# Side-chain replacements in a minibinder against a BTB domain-containing protein

The binder covers a mixed surface of helices and loops on its target, a BTB domain-containing protein from Rhabditomorpha. Acidic side chains cluster in one part of this surface, while proline, leucine and asparagine line another.

Target sequence: MCEFASTSTLRQFEVVLGGGSLFVNAHWMAELSPYFNRICFDQNFTEAREGCVHIKDVDYADVVAMLEYICPDANYLRQKRIGDTNLAALIHCSHRFQIPSLQRELYQYLENELPSEDCKLKPETLADAIAEALNAHFSPKFIAHMYKKFGEHGLDKMQEALKNMPNPLAETILSEARKYMPVITQEPISSTYHWNDFSRRMFF

Starting sequence of the 64-residue binder: MTVKEAYLIFLKEVQDGRAFYEDLSERAGKAGDKELESEALMAAVLYRRMIKHTKQAYEDYLAQ

Backbone model:
């Protein structure tokens, strides 16, 4: 029941994705995005003449999350928040669609809100967001905030959140985030004797 | 076409994409092409997210 899945008076430009079509306000998107400015209005582009673009390399859910965040409608402006539901999607779309104002809002969130003790992002959200920020070439300062928050969850939760990520990337993210783990939670100092005792009880 | 059939077709397509880009990234790394390796790896991450979202949408449909 996505609002953007149907054409409307203002939202007539079609974005055809693998998961279906989304309709956008071409003038609004073009003001935010040099990418959309070209494909909506540059007459050298077939998309501008046809009123539609086909994109195979972006996730339908990510585009919906972006549109809900940037929509100027008063209902969305009041609910304009970054969190578990949209952080990775917003990072991805800010890069893929070249949206400088969204990137600036993301940097402000990463600097001012994410470090707060009140920010309770899930490990899975942080893993995805870090991957997207690395791909988007975010400044290391801002990625470090996410590494710190991720490392605070501890090794077990970090490994679970990274289990479906490609190994080279998972290893990179884990290596950086481990630097921010609390010292007490990193590793047991003398686990050998306890490990052997546990094995005897469970298997014999 | 049923919802299940459409789901399985789309799911296979995005899974094939993930596998292709992970393989491309590995081959690029062995060839020393770090830029292609990184670009292919990020494409694989995108397909991984698409797979996750596609499966979740179908599970939500089934739970109705």
């Amino acid at each position: 029941m996505c609002e953007f899945a149907s054409t409307s008076t203002l939202r007539q430009f079609e974005v055809v994705l693998g998961g279906g079509s989304l309709f956008v306000n071409a003038h609004w998107m073009a003001e935010l995005s040099p990418y959309f400015n070209r494909i909506c209005f540059d007459q050298n582009f077939t998309e501008a003449r046809e009123g539609c673009v086909h994109i195979k390399d972006v996730d339908y859910a990510d585009v919906v999350a972006m549109l809900e965040y940037i929509c100027p409608d008063a209902n969305y402006l009041r609910q304009k928040r970054i969190g578990d539901t949209n952080l990775a999607a917003l990072i991805h779309c800010s890069h893929r669609f070249q949206i400088p104002s969204l990137q600036r809002e993301l940097y402000q969130y990463l600097e001012n809100e994410l470090p707060s003790e009140d920010c309770k992002l899930k490990p899975e959200t942080l893993a995805d967001a870090i991957a997207e920020a690395l791909n988007a070439h975010f400044s290391p300062k801002f990625i470090a905030h996410m590494y710190k928050k991720f490392g605070e969850h501890g090794l077990d939760k970090m490994q679970e959140a990274l289990k479906n990520m490609p190994n080279p990337l998972a290893e990179t993210i884990l290596s950086e985030a481990r630097k921010y783990m609390p010292v007490i939670t990193q590793e047991p100092i003398s686990s050998t004797y306890h490990w052997n005792d546990f094995s005897r009880r469970m298997f014999f | 076409m049923t919802v299940k059939e459409a789901y399985l077709i789309f799911l296979k397509e995005v899974q094939d994409g993930r596998a292709f880009y992970e393989d491309l990234s590995e081959r690029a790394g062995k060839a020393g092409d770090k830029e292609l390796e990184s670009e292919a790896l990020m494409a694989a991450v995108l397909y991984r997210r698409m797979i996750k979202h596609t499966k979740q949408a179908y599970e939500d449909y089934l739970a109705q």

All structures and binding outcomes here are computed, and none is measured. Each candidate is compared with the parent sequence, the best design so far, and its replacements carry forward only if it becomes the new parent.

## Leucine in place of Ala44, lysine in place of Leu46

On binder helix 2, Ala44 grazes target Pro166, and Leu46 rests against target Asp57 and Val58. Which bin fits this pair: stronger predicted binder, weaker, or no change?

Prediction: Weaker binder. No reliable bound arrangement emerges, so contacts cannot show which replacement is responsible.

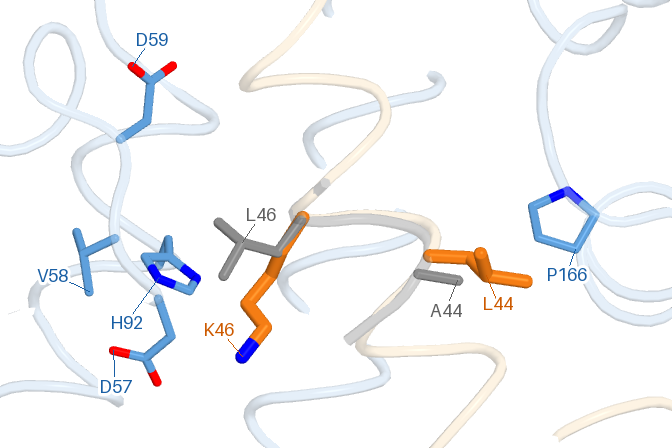
Leucine in place of Ala44 and lysine in place of Leu46 near target Asp57, Val58 and Pro166, with old side chains gray, new ones orange and target residues blue. Here and below, any dashes link polar atoms that lie close in one sampled model; some don't hold up in repeat predictions, and the text doesn't count them.

## Tyrosine in place of Phe10, leucine in place of Met42

Phe10, on binder helix 1, touches target Gly18, while Met42, on helix 2, meets target Asn135 and Leu169. Could these replacements cost the binder some of its predicted grip?

Prediction: Yes, the grip loosens. The candidate's placement is uncertain, and the two effects cannot be separated.

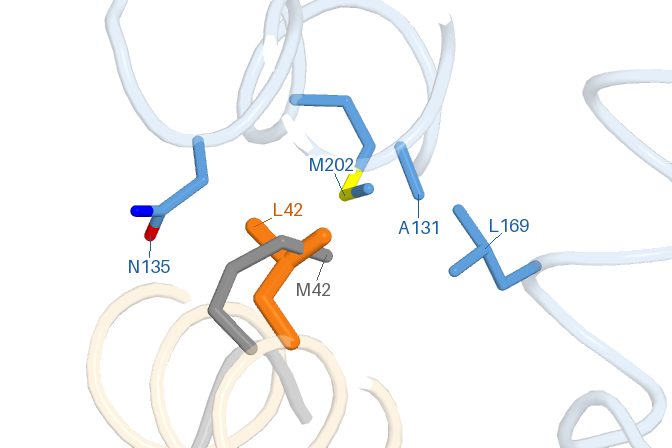
Leucine in place of Met42, near target Asn135 and Leu169.

## Alanine in place of Met42, valine in place of Leu46

Binder Met42 lies against target Asn135 and Leu169, and binder Leu46 against target Asp57 and Val58. Does shortening both sacrifice predicted binding strength?

Prediction: No, strength is roughly preserved. Ala42 still meets target Asn135, while Val46 only brushes the surface. The original side chains may contribute little.

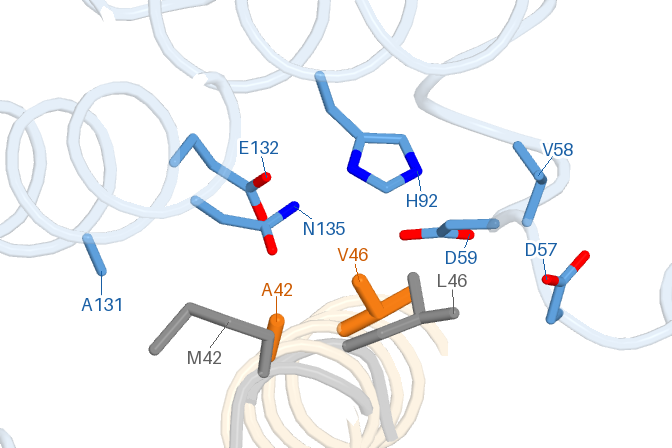
Alanine in place of Met42 and valine in place of Leu46, near target Asp57 and Asn135.

## Phenylalanine in place of Met42

Binder Met42 again starts beside target Asn135 and Leu169. What's the predicted binding outcome of an aromatic ring here?

Prediction: A large improvement, and this candidate becomes the parent sequence. Phe42 keeps both contacts and adds target Leu134, while binder Arg49 settles against target Asp128 and Glu132. The broad, rigid ring probably fills this partly nonpolar patch better than flexible methionine.

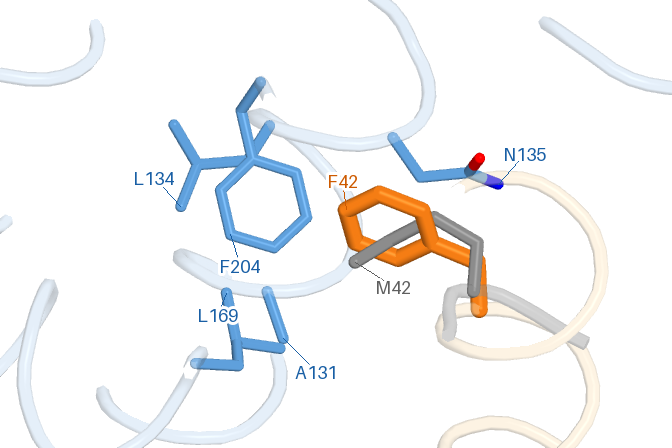
Phenylalanine in place of Met42, near target Leu134, Asn135 and Leu169.

## Tyrosine in place of Arg48, glutamine in place of Arg49

On binder helix 2, Arg48 forms a salt bridge with target Asp128 and hydrogen bonds to the target backbone at Ala161 and Lys163. Its neighbor Arg49 bridges to target Asp62 and Glu132. Would replacing both be a gain or a loss for predicted binding?

Prediction: A large loss. No dependable complex is modelled. Removing two positive charges from an acidic contact surface is a plausible cause.

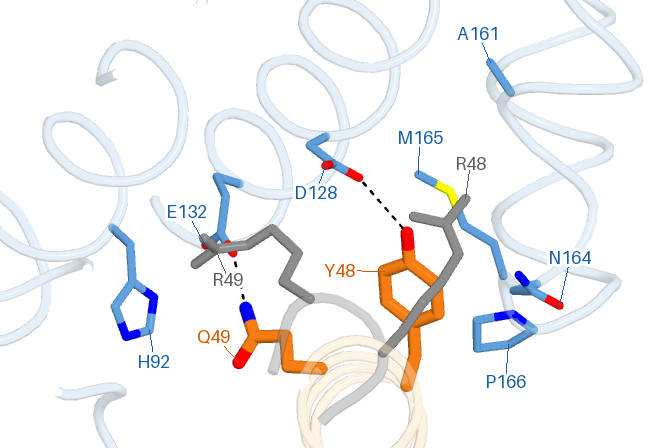
Tyrosine in place of Arg48 and glutamine in place of Arg49, near target Asp128 and Glu132.

## Leucine in place of Phe42

Binder Phe42 covers target Leu134, Asn135 and Leu169. Where does leucine sort: stronger predicted binder, weaker, or no change?

Prediction: Much weaker binder. Its position on the target is unresolved. Being nonpolar seems insufficient here, and the ring's size and flat shape probably matter.

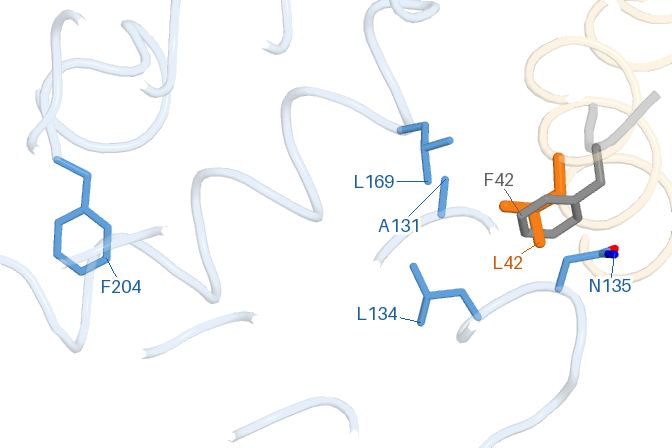
Leucine in place of Phe42, near target Leu134, Asn135 and Leu169.

## Isoleucine in place of Glu22, alanine in place of Val45

Glu22 on binder helix 1 and Val45 on helix 2 both touch target Pro166. Could this pair weaken the predicted grip?

Prediction: Yes, the grip loosens sharply. The candidate cannot be placed reliably. Alanine may leave a gap, but neither replacement is tested alone here.

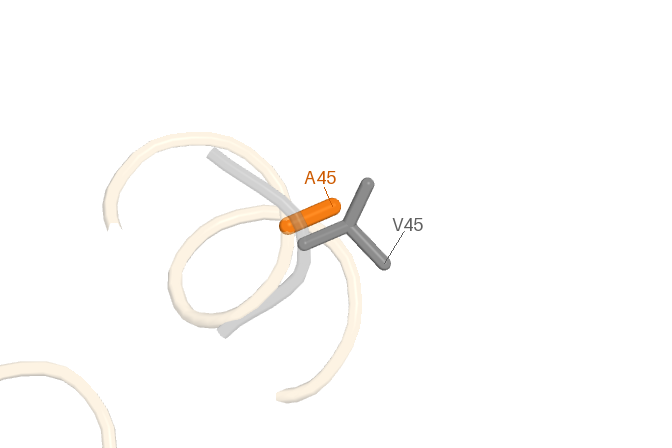
Alanine in place of Val45, with the parent binder overlaid on the candidate's pose.

## Valine in place of Arg49

Binder Arg49 pairs with target Asp62 and Glu132 and leans on target Ala88 and Asp128. Does valine sacrifice predicted binding strength?

Prediction: Yes, a great deal is sacrificed. No trustworthy arrangement is found. Short, uncharged valine cannot form salt bridges, suggesting that this acidic cluster needs arginine's charge and reach.

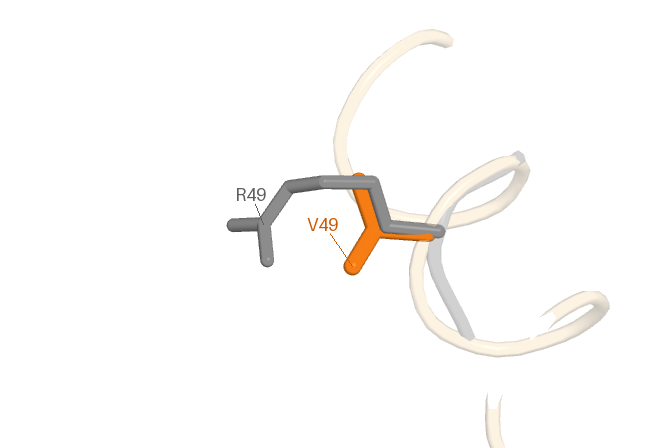
Valine in place of Arg49, with the parent binder overlaid on the candidate's pose.

## Methionine in place of Glu22

Binder Glu22 sits against Pro166 in a target loop. What's the predicted binding outcome of methionine here?

Prediction: An improvement, giving a new parent sequence. Met22 keeps the proline contact, and binder Leu41 gains one with target Pro168. A nonpolar chain likely suits the proline ring better than a charged carboxylate.

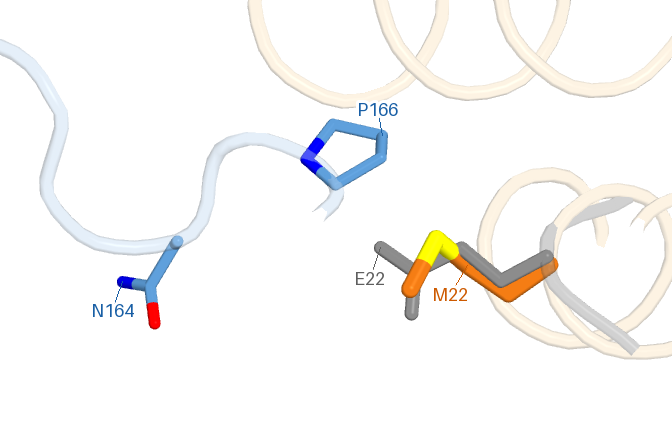
Methionine in place of Glu22, near target Asn164 and Pro166.

## Methionine in place of Leu41

Leu41, on binder helix 2, contacts target Pro166, Pro168 and Leu169. Would methionine be a gain or a loss for predicted binding?

Prediction: Neither one. Met41 loses target Pro168 but retains the other two, apparently an adequate exchange of one nonpolar chain for another.

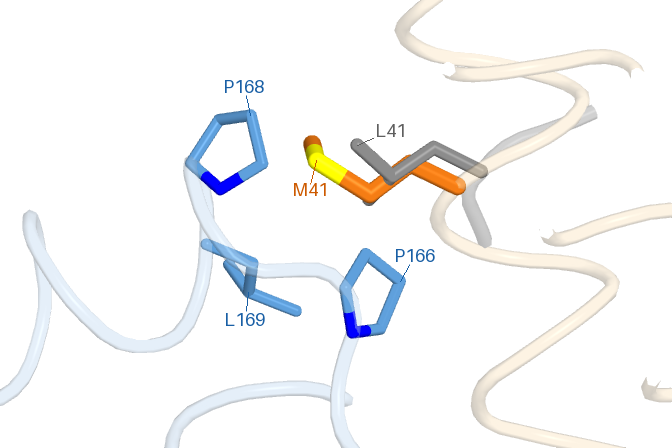
Methionine in place of Leu41, near target Pro166, Pro168 and Leu169.

## Histidine in place of Arg18, isoleucine in place of Leu41

Arg18, on binder helix 1, hydrogen bonds to the backbone of target Asn164. Binder Leu41 touches target Pro166, Pro168 and Leu169. Which bin takes this pair: stronger predicted binder, weaker, or no change?

Prediction: Stronger binder, and both replacements enter the parent sequence. His18 keeps the hydrogen bond and also nestles against Asn164. Ile41 retains leucine's contacts and adds target Met202 and Phe203. Binder Met22 gains target Asn164 and Met165, and binder Ala44 takes over from Val45 against target Pro166. Broader packing may explain the gain, though neither replacement can claim it alone.

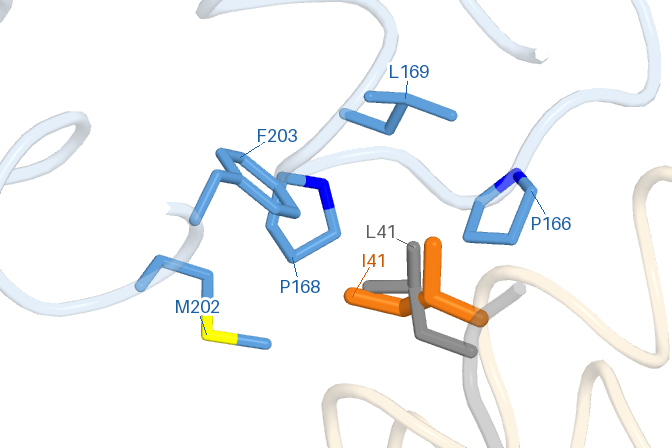
Isoleucine in place of Leu41, near target Pro166, Met202 and Phe203.

## Leucine in place of Ala44

Binder Ala44 now rests on target Pro166. Could leucine cost some predicted grip?

Prediction: Yes, the grip loosens. Leu44 still touches the proline, but binder His18 loses its hydrogen bond, and binder Met22 loses target Asn164 and Met165. The added bulk probably pushes helix 1 away from this loop.

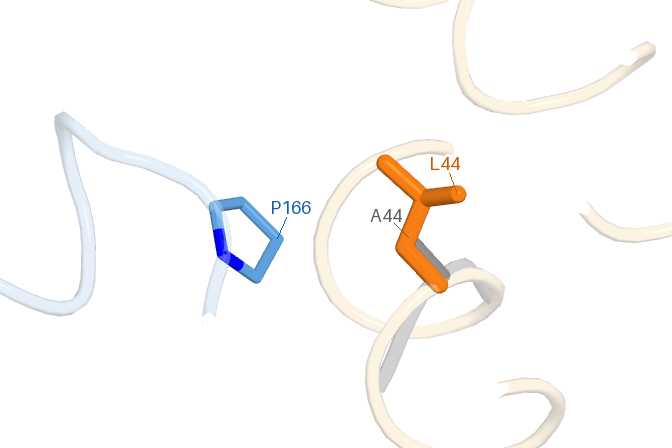
Leucine in place of Ala44, near target Pro166.

## Isoleucine in place of Met22

Binder Met22 spans target Asn164, Met165 and Pro166. Does isoleucine sacrifice predicted binding strength?

Prediction: No, strength is essentially preserved. Ile22 touches only the proline, so nonpolar contact there may suffice. This casts suspicion on alanine in place of Val45 in the earlier pair, although the parent sequence differs.

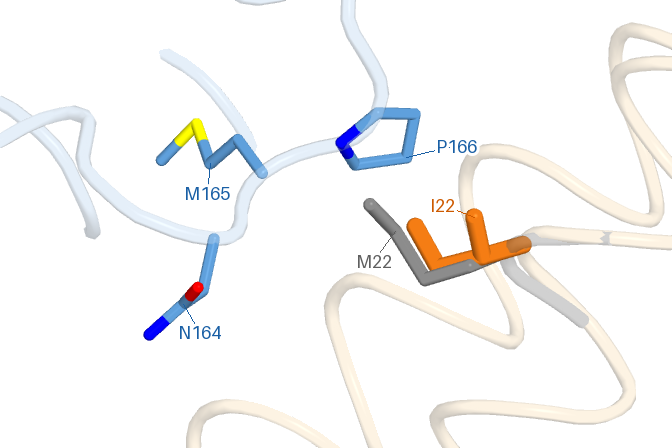
Isoleucine in place of Met22, near target Asn164, Met165 and Pro166.

## Histidine in place of Phe10, tryptophan in place of Val45

Binder Phe10 meets target Gly18, and binder Val45 now meets target Ala131. What's the predicted binding outcome of replacing both?

Prediction: A large reduction. His10 hydrogen bonds to the backbone of target Gly18, and Trp45 to target Asp128. However, the binder shifts, its His18 loses a hydrogen bond, and its Met22 loses target Asn164 and Met165. Tryptophan now lies against that loop and may crowd it, though its effect is not isolated.

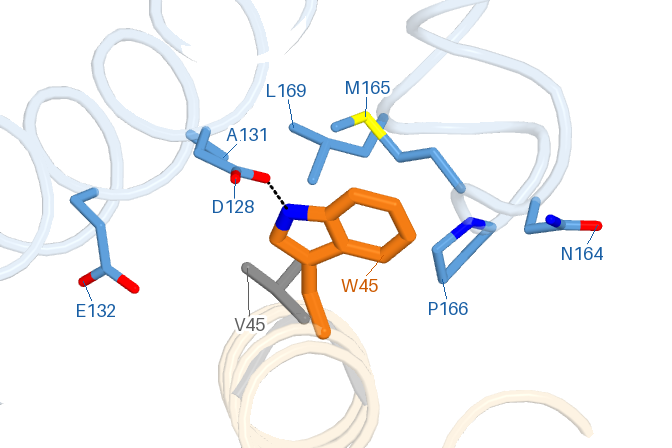
Tryptophan in place of Val45, near target Asp128, Ala131 and Asn164.

## Lysine in place of Arg48

Binder Arg48 pairs with target Asp128 and hydrogen bonds to the target backbone at Ala161 and Lys163. Would lysine be a predicted gain or loss?

Prediction: Neither one. Lys48 gives up the backbone bonds but bridges to target Glu124 as well as Asp128. Positive charge on a long chain seems sufficient.

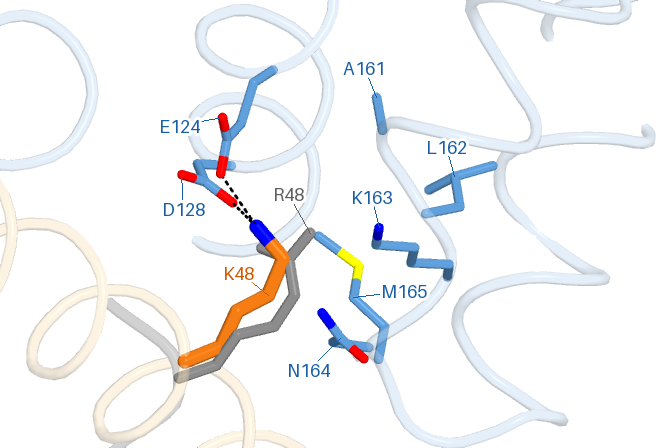
Lysine in place of Arg48, near target Glu124 and Asp128.

## Alanine in place of Phe10, asparagine in place of His53

Binder Phe10 touches target Gly18. His53, on binder helix 2, hydrogen bonds to target Asp59 and touches target Ala61. How does this pair sort: stronger predicted binder, weaker, or no change?

Prediction: No appreciable change. Ala10 makes no lasting target contact, while Asn53 reproduces histidine's interactions. The ring at position 10 appears dispensable.

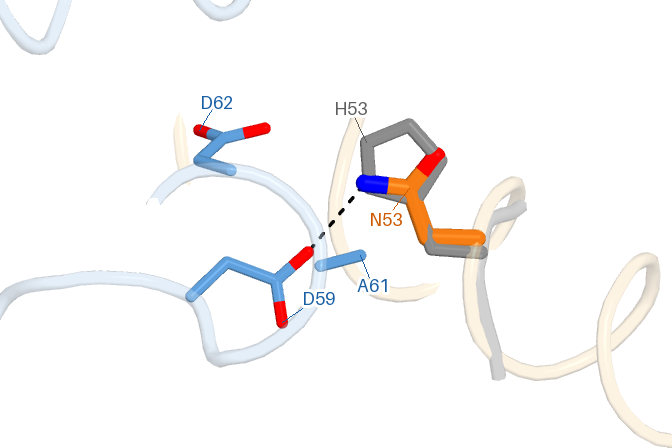
Asparagine in place of His53, near target Asp59, Ala61 and Asp62.

## Asparagine in place of His53

Binder His53 again starts against target Asp59 and Ala61. Could replacing it alone cost some predicted grip?

Prediction: No, the grip stays about as before. Asn53 keeps both contacts, its amide apparently substituting for histidine as a hydrogen bond donor.

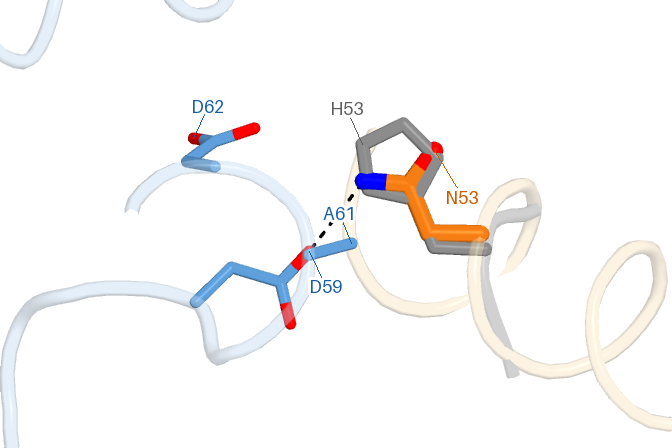
Asparagine in place of His53, beside target Asp59 and Ala61.

## Glutamine in place of Glu37

Glu37, on binder helix 2, touches target Met202. Does removing its charge sacrifice predicted binding strength?

Prediction: No, strength is roughly preserved. Binder Gln37 and Ile41 now meet target Phe198, and binder Ser38 picks up target Met202. The charge seems unimportant.

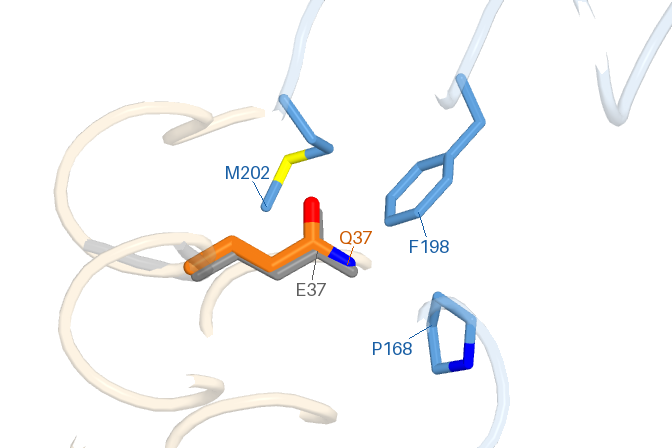
Glutamine in place of Glu37, near target Phe198 and Met202.

## What this target wants from a binder

The best design carries histidine in place of Arg18, methionine in place of Glu22, isoleucine in place of Leu41 and phenylalanine in place of Met42. It is predicted to bind far better than the start, with a confidently modelled interface.

Final sequence: MTVKEAYLIFLKEVQDGHAFYMDLSERAGKAGDKELESEAIFAAVLYRRMIKHTKQAYEDYLAQ

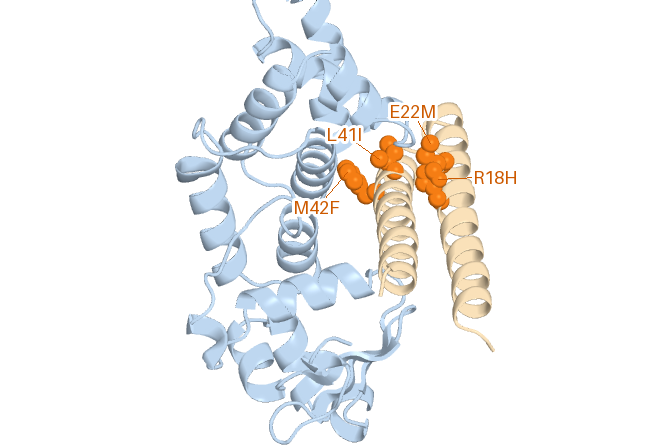
The final complex, with the target pale blue, the binder pale orange and side chains that differ from the start as orange spheres.

The predictions favor two anchors on binder helix 2: phenylalanine at 42, against target Leu134, Asn135 and Leu169, and arginine at 49, paired with target Asp62 and Glu132. Either arginine or lysine serves at binder position 48, facing target Asp128.

Around target Pro166, they favor nonpolar methionine or isoleucine at binder position 22 and small alanine at 44, with valine retained nearby at 45. Binder His18 and Ile41 are favored as a pair. Position 53 accepts histidine or asparagine, and 37 accepts glutamate or glutamine.

They argue against leucine at binder positions 42 and 44, valine at 49 and glutamate at 22. Shrinking or greatly enlarging Val45 also looks risky, though that evidence comes only from paired replacements.